User: Which surface does this 81-residue minibinder cover on its target, a DUF892 family protein from Pseudomonadota?

Target: MLTLQELFQGTLRDIYYAETTIIKGLTKMTRKAASEQLAAALQARLDISESHVERLEKIFEVIGAPTKSKKCEAIHGIVDESEKIMKKAKDRMVRDAAMLASAQGIAHYEISRYGTLRAWAEQLHLPVAAQLLDEAVHEAKEFDSKLSALALAEINVNAEKSESEDENVDTESRSGSAPRVKKTKPAPNEGLANE

Starting binder: DRFRAFFGEIDTEEQERAASNLRMNMAQLLILAKLLKASGGRDRKARAQFDEAMAHVREQASKYFGPDTADNIAAYFERLL

In silico complex, binder last:
């Protein structure tokens, strides 16, 4: 019969495995990001990846358990879906929006798993493990918050504008040979809003 | 396994589960005792965590294995301070 202790250790092994998959996923995203601010946010998360792995190894030590990993199907699903969506997004600004959403999926996987492990550590009376897990929760929440701010300020706005520009280019190309009897065309600066 | 020896012969599945949980708690007590010794007892956070974990271990060990077992475990970790 699966006990809470066994569930705790098993989930700890899952997230330990997942950190290597997360590093690989974030590395690919960072190399493909078109936005400098998005690339910097992803690189900042990668720069602390070793400390995330070291924290998990410390947690295994403080609970007296061997450091082991166990394949996590959930993180593979998140990363695989991310790669499929990014492959479909040919526009680099739309791809950045998909990339950012995928990175938030990774952050929320971490918030969920570390937060659950923290609560179980508290129930199991493992205060040192609970404190280490709490630190991991806060770091994952900070990463998520940074990505949300970038989405609202830059990434999603630019992805929408790029779609509008593609539609206007196609429309203008189709009608470009016809004589112009119509009213004046908007100035180029106003064309994005109306073109 | 030094922590396993504290429980003697385990006769019930209930005692086996309790011993398994207690060994995890005792692994943390070992870490906390080392932190307290290294700080000369001045690490207030480690002190609070040690006291909380020790109270839990004493209660559970006494409940499932008797007060002598709880006292032996407590004495062991207090000697490390």

Advisor: It covers a patch formed by the target's Q5, the helix end at V62 and I63, and the stretch from L124 to Q131, which turns through a short loop. The binder's first helix makes most of the contacts, and its second lies along H125, P127 and Q131. All structures and binding effects here are computed estimates, untested by experiment.

User: The starting binder is our reference, and each round changes the best design so far. Binder I31 rests on target V62, and L32 on V128. Does I31K+L32A loosen the hold?

Advisor: Yes, the predicted hold is reduced, and no reliable bound arrangement emerges. Adding a charge and shortening a leucine probably weakens the greasy contact with those valines, though neither change can be singled out.

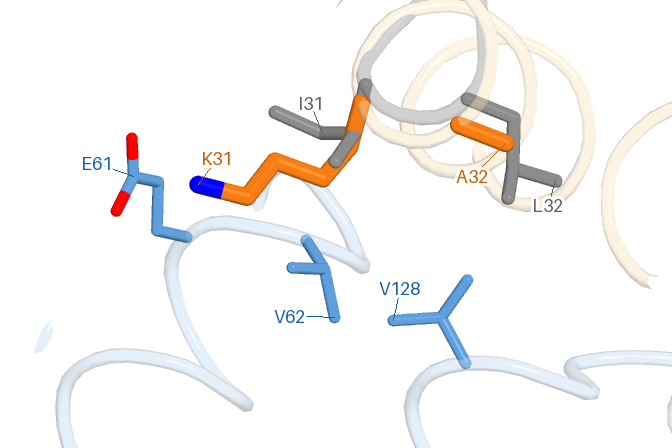
I31K+L32A near target E61, V62 and V128, with old side chains gray, new ones orange and target residues blue. These views use one predicted model apiece and draw its polar contacts as dashes; the text follows the consensus of the predictions, so the two can differ.

User: Binder H56 lies against target H125. Would H56E disrupt binding?

Advisor: Yes, predicted binding is badly disrupted, with no dependable placement for the binder. Glutamate may be a poor substitute for a flat ring against the target's histidine.

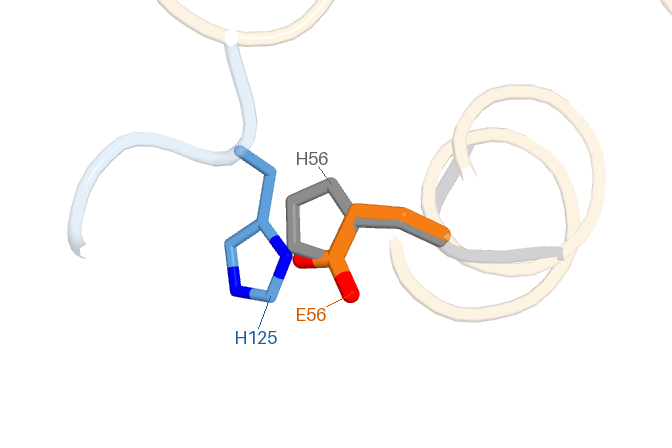
H56E beside target H125, overlaid on the earlier design's pose.

User: Binder A53, in the second helix, only grazes target P127. Is A53L an upgrade?

Advisor: Yes, a predicted upgrade, and the new reference. Leucine reaches both H125 and P127, probably filling space that alanine leaves empty. The first helix adjusts too: binder I31 gains V128, while S20 and Q28 rearrange their contacts with Q5 and V62.

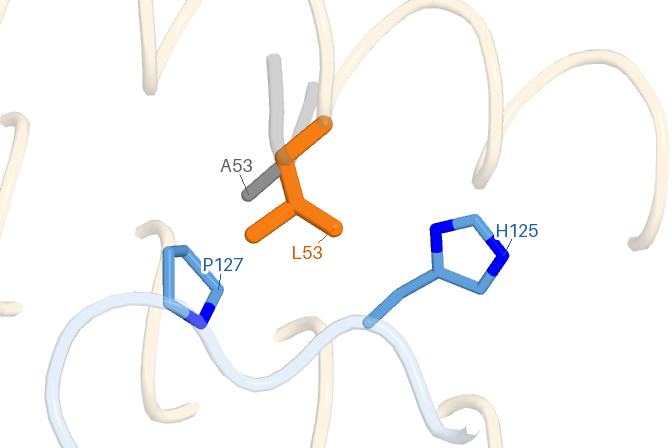
A53L beside target H125 and P127.

User: Binder S20 hydrogen-bonds to target Q5, and L53 sits on H125 and P127. Does S20H+L53F leave binding unchanged?

Advisor: No, predicted binding drops sharply, and the binder's position becomes uncertain. Both changes introduce larger rings, so crowding at either site is plausible.

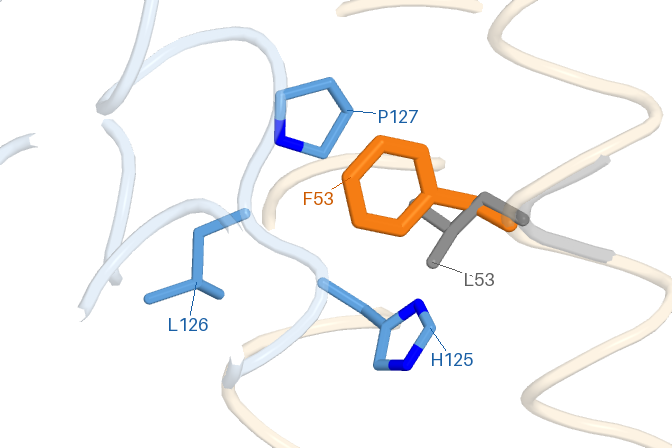
L53F near target H125, L126 and P127, overlaid on the earlier design's pose.

User: Binder N21 makes a backbone hydrogen bond to target Q5. Verdict on N21L?

Advisor: Beneficial in the predictions, so it joins the reference. Leucine keeps that bond and adds side-chain contact with Q5 and L124, likely burying more nonpolar surface. Nearby, binder M24 trades target F8 for Q9.

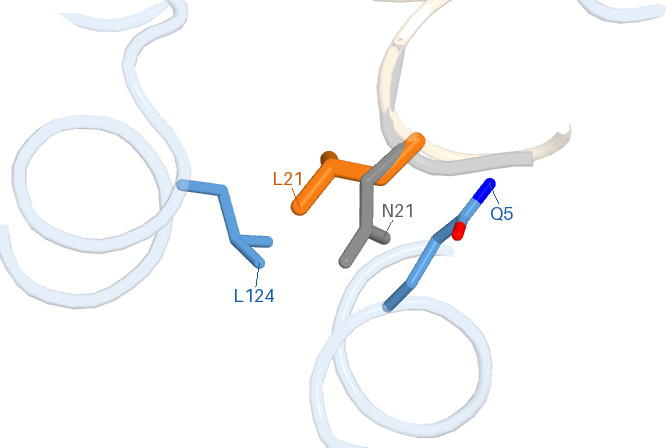
N21L beside target Q5 and L124.

User: Binder R2 is in a loop, with no lasting target contact. Does R2P weaken the hold?

Advisor: No, the modeled hold is essentially unaffected. Binder M24 touches F8 again, but the proline itself stays clear of the target. The reference keeps R2.

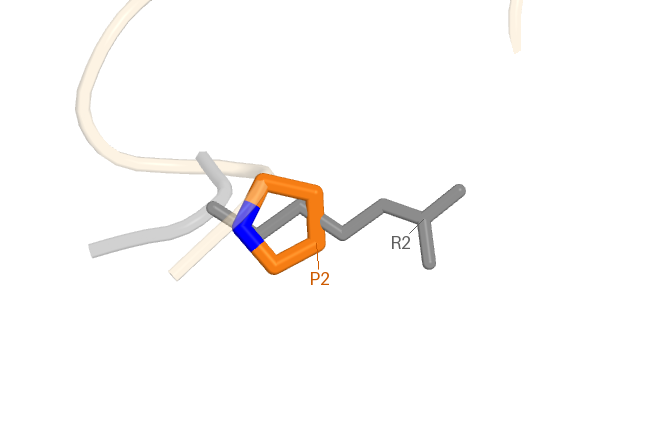
R2P, with no target residue close enough to draw.

User: Binder A27 touches target I63, while L30 has no consistent partner. Would A27H+L30E disrupt binding?

Advisor: No, the pair enhances predicted binding, and both enter the reference. Histidine spans I63 and G64, binder M24 regains F8, and E30 stays off the target. The wider reach at 27 may help, as may a polar residue at 30, but their contributions cannot be separated.

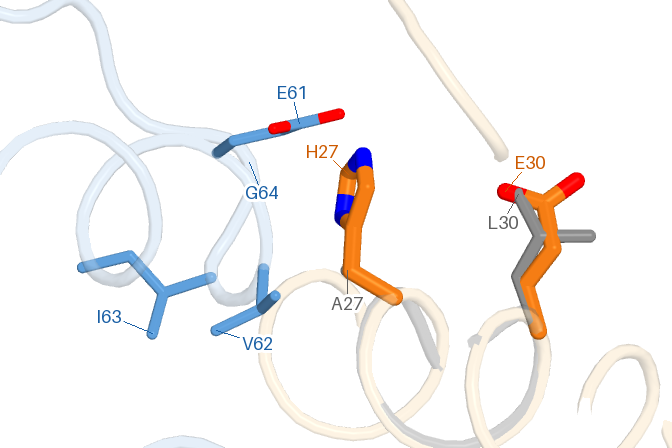
A27H+L30E near target E61, V62, I63 and G64.

User: Binder R2 still has no regular partner. Is R2P an upgrade on this new reference?

Advisor: No, more of a sidegrade in the predictions. Proline again makes no lasting contact, which probably explains the indifference. R2 stays.

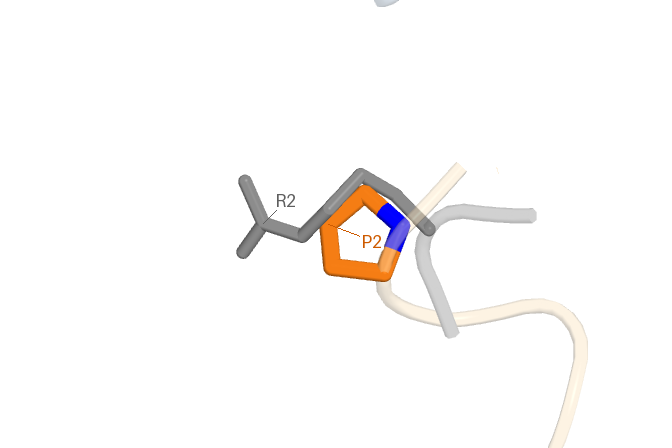
R2P, with no target residue within drawing range.

User: Binder L21 lies on target Q5 and L124 and has its backbone bond to Q5. Does L21A leave binding unchanged?

Advisor: No, predicted binding goes down. Alanine keeps the bond but loses the packing, suggesting that leucine's side chain supplies the advantage here.

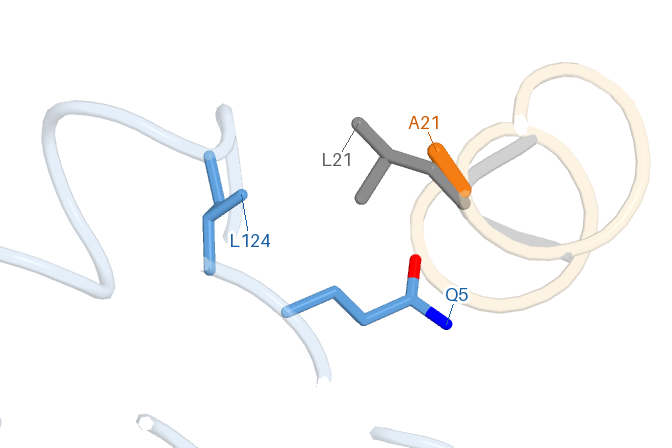
L21A beside target Q5 and L124.

User: Binder I31 touches target V62 and V128. Verdict on I31W?

Advisor: Neutral, as modeled. Tryptophan keeps both valines and reaches K58, while binder S20 gains a backbone bond to Q5. There seems to be room for the ring, but the extra contacts bring no clear gain, so I31 remains.

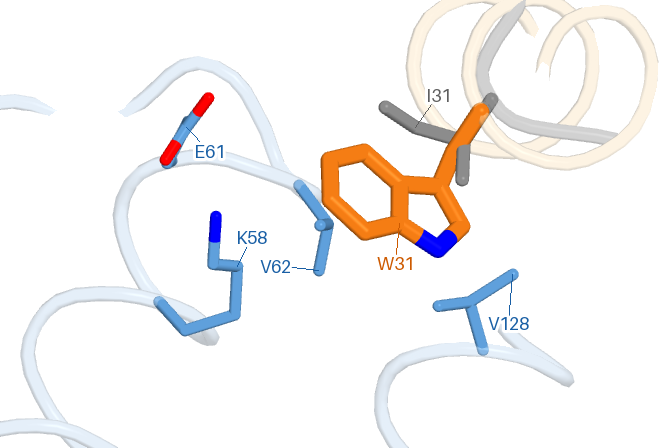
I31W among target K58, E61, V62 and V128.

User: Binder N25 hydrogen-bonds to the backbone of target L124 and H125, and L53 covers H125 and P127. Does N25D+L53F reduce the hold?

Advisor: Yes, the predicted hold is greatly reduced, with no trustworthy bound pose. Aspartate lacks asparagine's side-chain hydrogen donor, which backbone carbonyls would need. Phenylalanine may also crowd position 53, so the cause is unresolved.

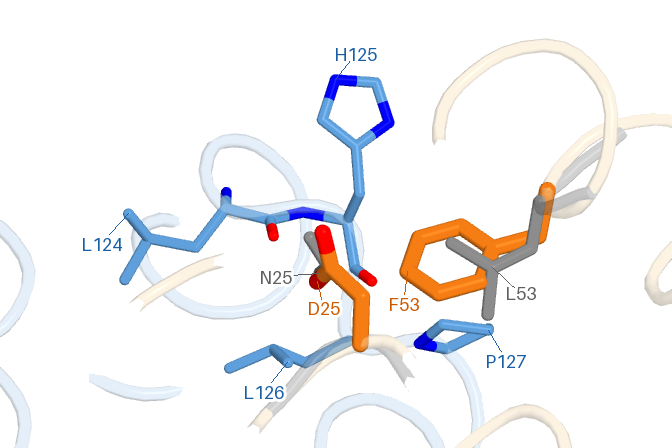
N25D+L53F near target L124, H125, L126 and P127, overlaid on the earlier design's pose.

User: Binder L21 meets target Q5 and L124, and I31 meets V62 and V128. Would L21I+I31L disrupt binding?

Advisor: Yes, predicted binding suffers. Both new side chains keep their neighbors, but position 21 loses its backbone bond to Q5. Isoleucine's branch close to the backbone may fit less well there, although I31L could contribute too.

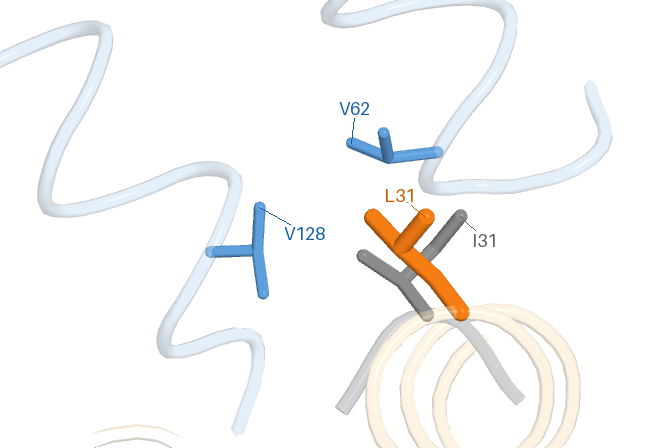
I31L beside target V62 and V128.

User: Binder R17 leans on target T3. Is R17Q an upgrade?

Advisor: No, a predicted sidegrade, and R17 stays. Glutamine only brushes T3 and Q5, so arginine's contact at this edge probably matters little.

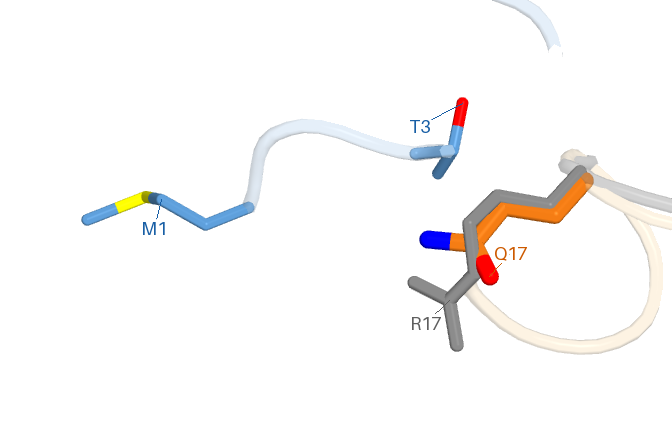
R17Q near target M1 and T3.

User: Back to binder I31, on target V62 and V128. Does I31V leave binding unchanged?

Advisor: Yes, about unchanged in the model, and it isn't carried forward. Valine still reaches both partners. Together with tryptophan, this suggests that the position accepts nonpolar side chains of quite different sizes.

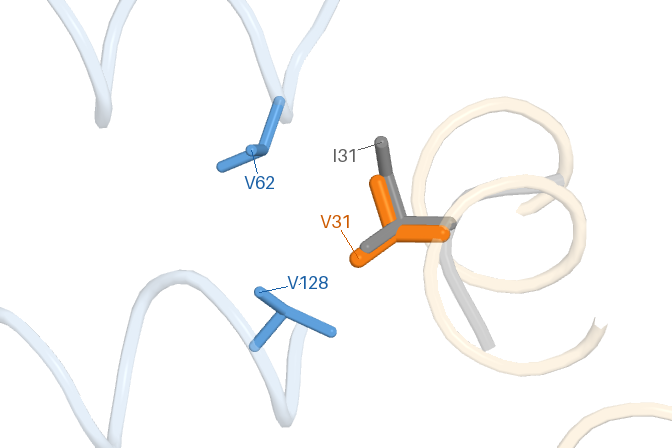
I31V beside target V62 and V128.

User: Binder L53 rests against target H125 and P127. Verdict on L53Y?

Advisor: Strongly detrimental to predicted binding. Tyrosine keeps both partners, and new hydrogen bonds link binder R17 to Q5 and H56 to H125. However, binder M24 loses Q5, Q49 loses P127, and K45 loses its bond to Q131. The bulky ring probably shifts the binder's seating, which would also fit both rounds containing L53F.

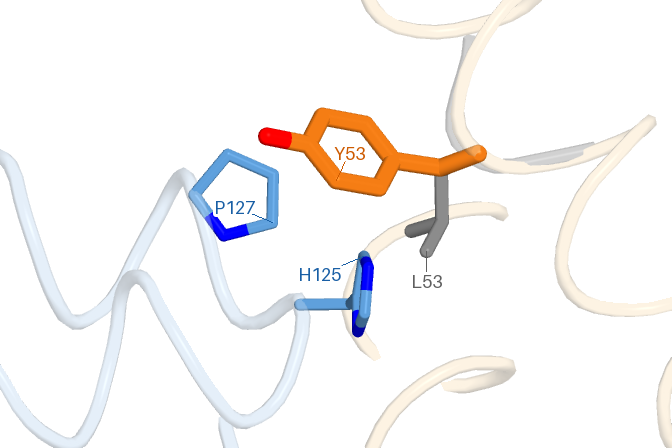
L53Y beside target H125 and P127.

User: Binder L32 sits against target V128. Does L32D loosen the hold?

Advisor: Yes, the predicted hold is much weaker. Aspartate hardly reaches V128, and a short, charged side chain is likely a poor match for that nonpolar surface.

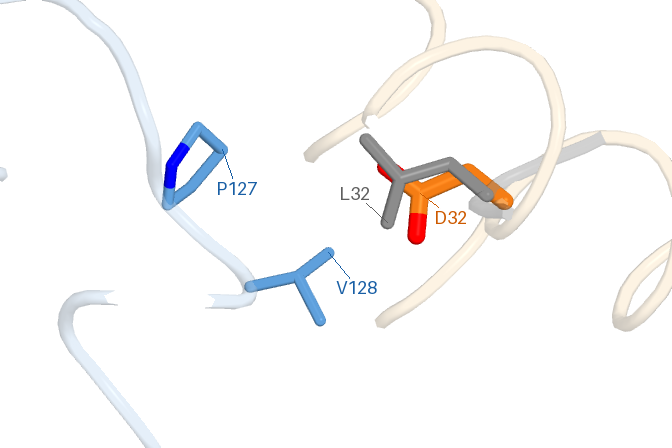
L32D near target P127 and V128.

User: Binder R17 touches target T3, and S20 hydrogen-bonds to Q5. Would R17M+S20Y disrupt binding?

Advisor: Yes, severely, according to the predictions. Methionine just skims T3, while tyrosine lies against Q5 and hydrogen-bonds to Q9 instead. Since R17Q is tolerated, replacing the small serine is the likelier cause, though that change is never tested alone.

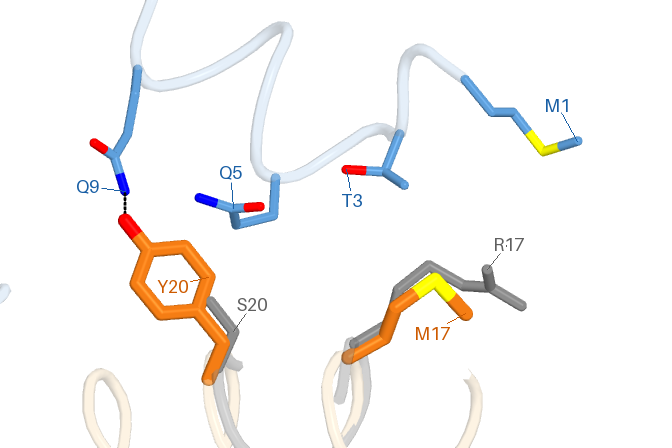
R17M+S20Y near target M1, T3, Q5 and Q9.

User: Binder Q28 hydrogen-bonds to the backbone of target V62, V128 and A129, and nestles against L126, P127 and V128. Is Q28Y an upgrade?

Advisor: No, a large predicted downgrade, leaving no convincing bound arrangement. Glutamine's slim amide both donates and accepts hydrogen bonds, bridging separate target segments. Tyrosine probably cannot fit that space or reproduce the network.

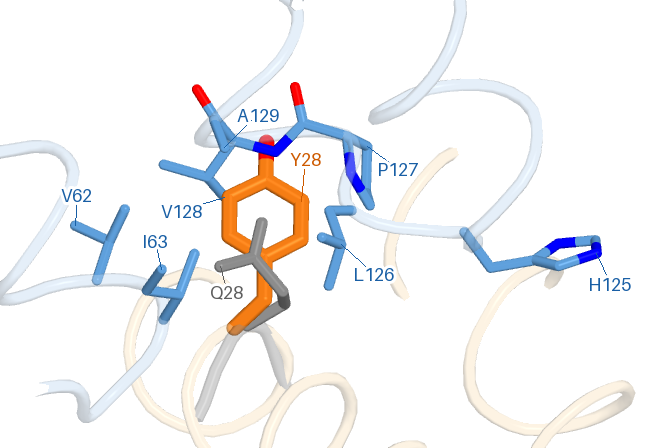
Q28Y near target V62, I63 and H125 through A129, overlaid on the earlier design's pose.

User: Which design comes out best overall?

Advisor: The one carrying N21L+A27H+L30E+A53L. It is predicted to bind far better than the start, with a confidently modeled interface.

Final binder: DRFRAFFGEIDTEEQERAASLLRMNMHQLEILAKLLKASGGRDRKARAQFDELMAHVREQASKYFGPDTADNIAAYFERLL

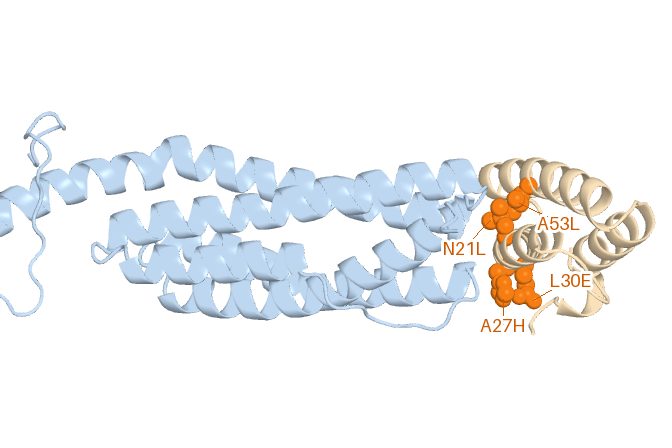
The final complex, with the target pale blue, the binder pale orange and side chains that differ from the start as orange spheres.

User: What does this target want from a binder?

Advisor: The predictions favor nonpolar packing around well-placed hydrogen bonds. On the binder's first helix, they favor glutamine at 28 to bridge the target backbone, leucine at 21 against Q5 and L124, and leucine at 32 against V128. Position 31 accepts isoleucine, valine or tryptophan, and H27 with E30 is favored as a pair. S20 and N25 seem worth keeping for their hydrogen bonds, though the evidence comes only from paired changes. M24, which covers target Q5, F8, I63 and L126, is never varied.

On the second helix, the predictions favor leucine at 53 over H125 and P127, and histidine at 56 against H125. Binder K45 and Q49 add contacts whose importance is untested, while positions 2 and 17 seem to matter little.

They disfavor tyrosine at 28 or 53, acidic residues at 32 or 56, and trimming 21 to alanine. Phenylalanine at 53 and large rings at 20 also look risky.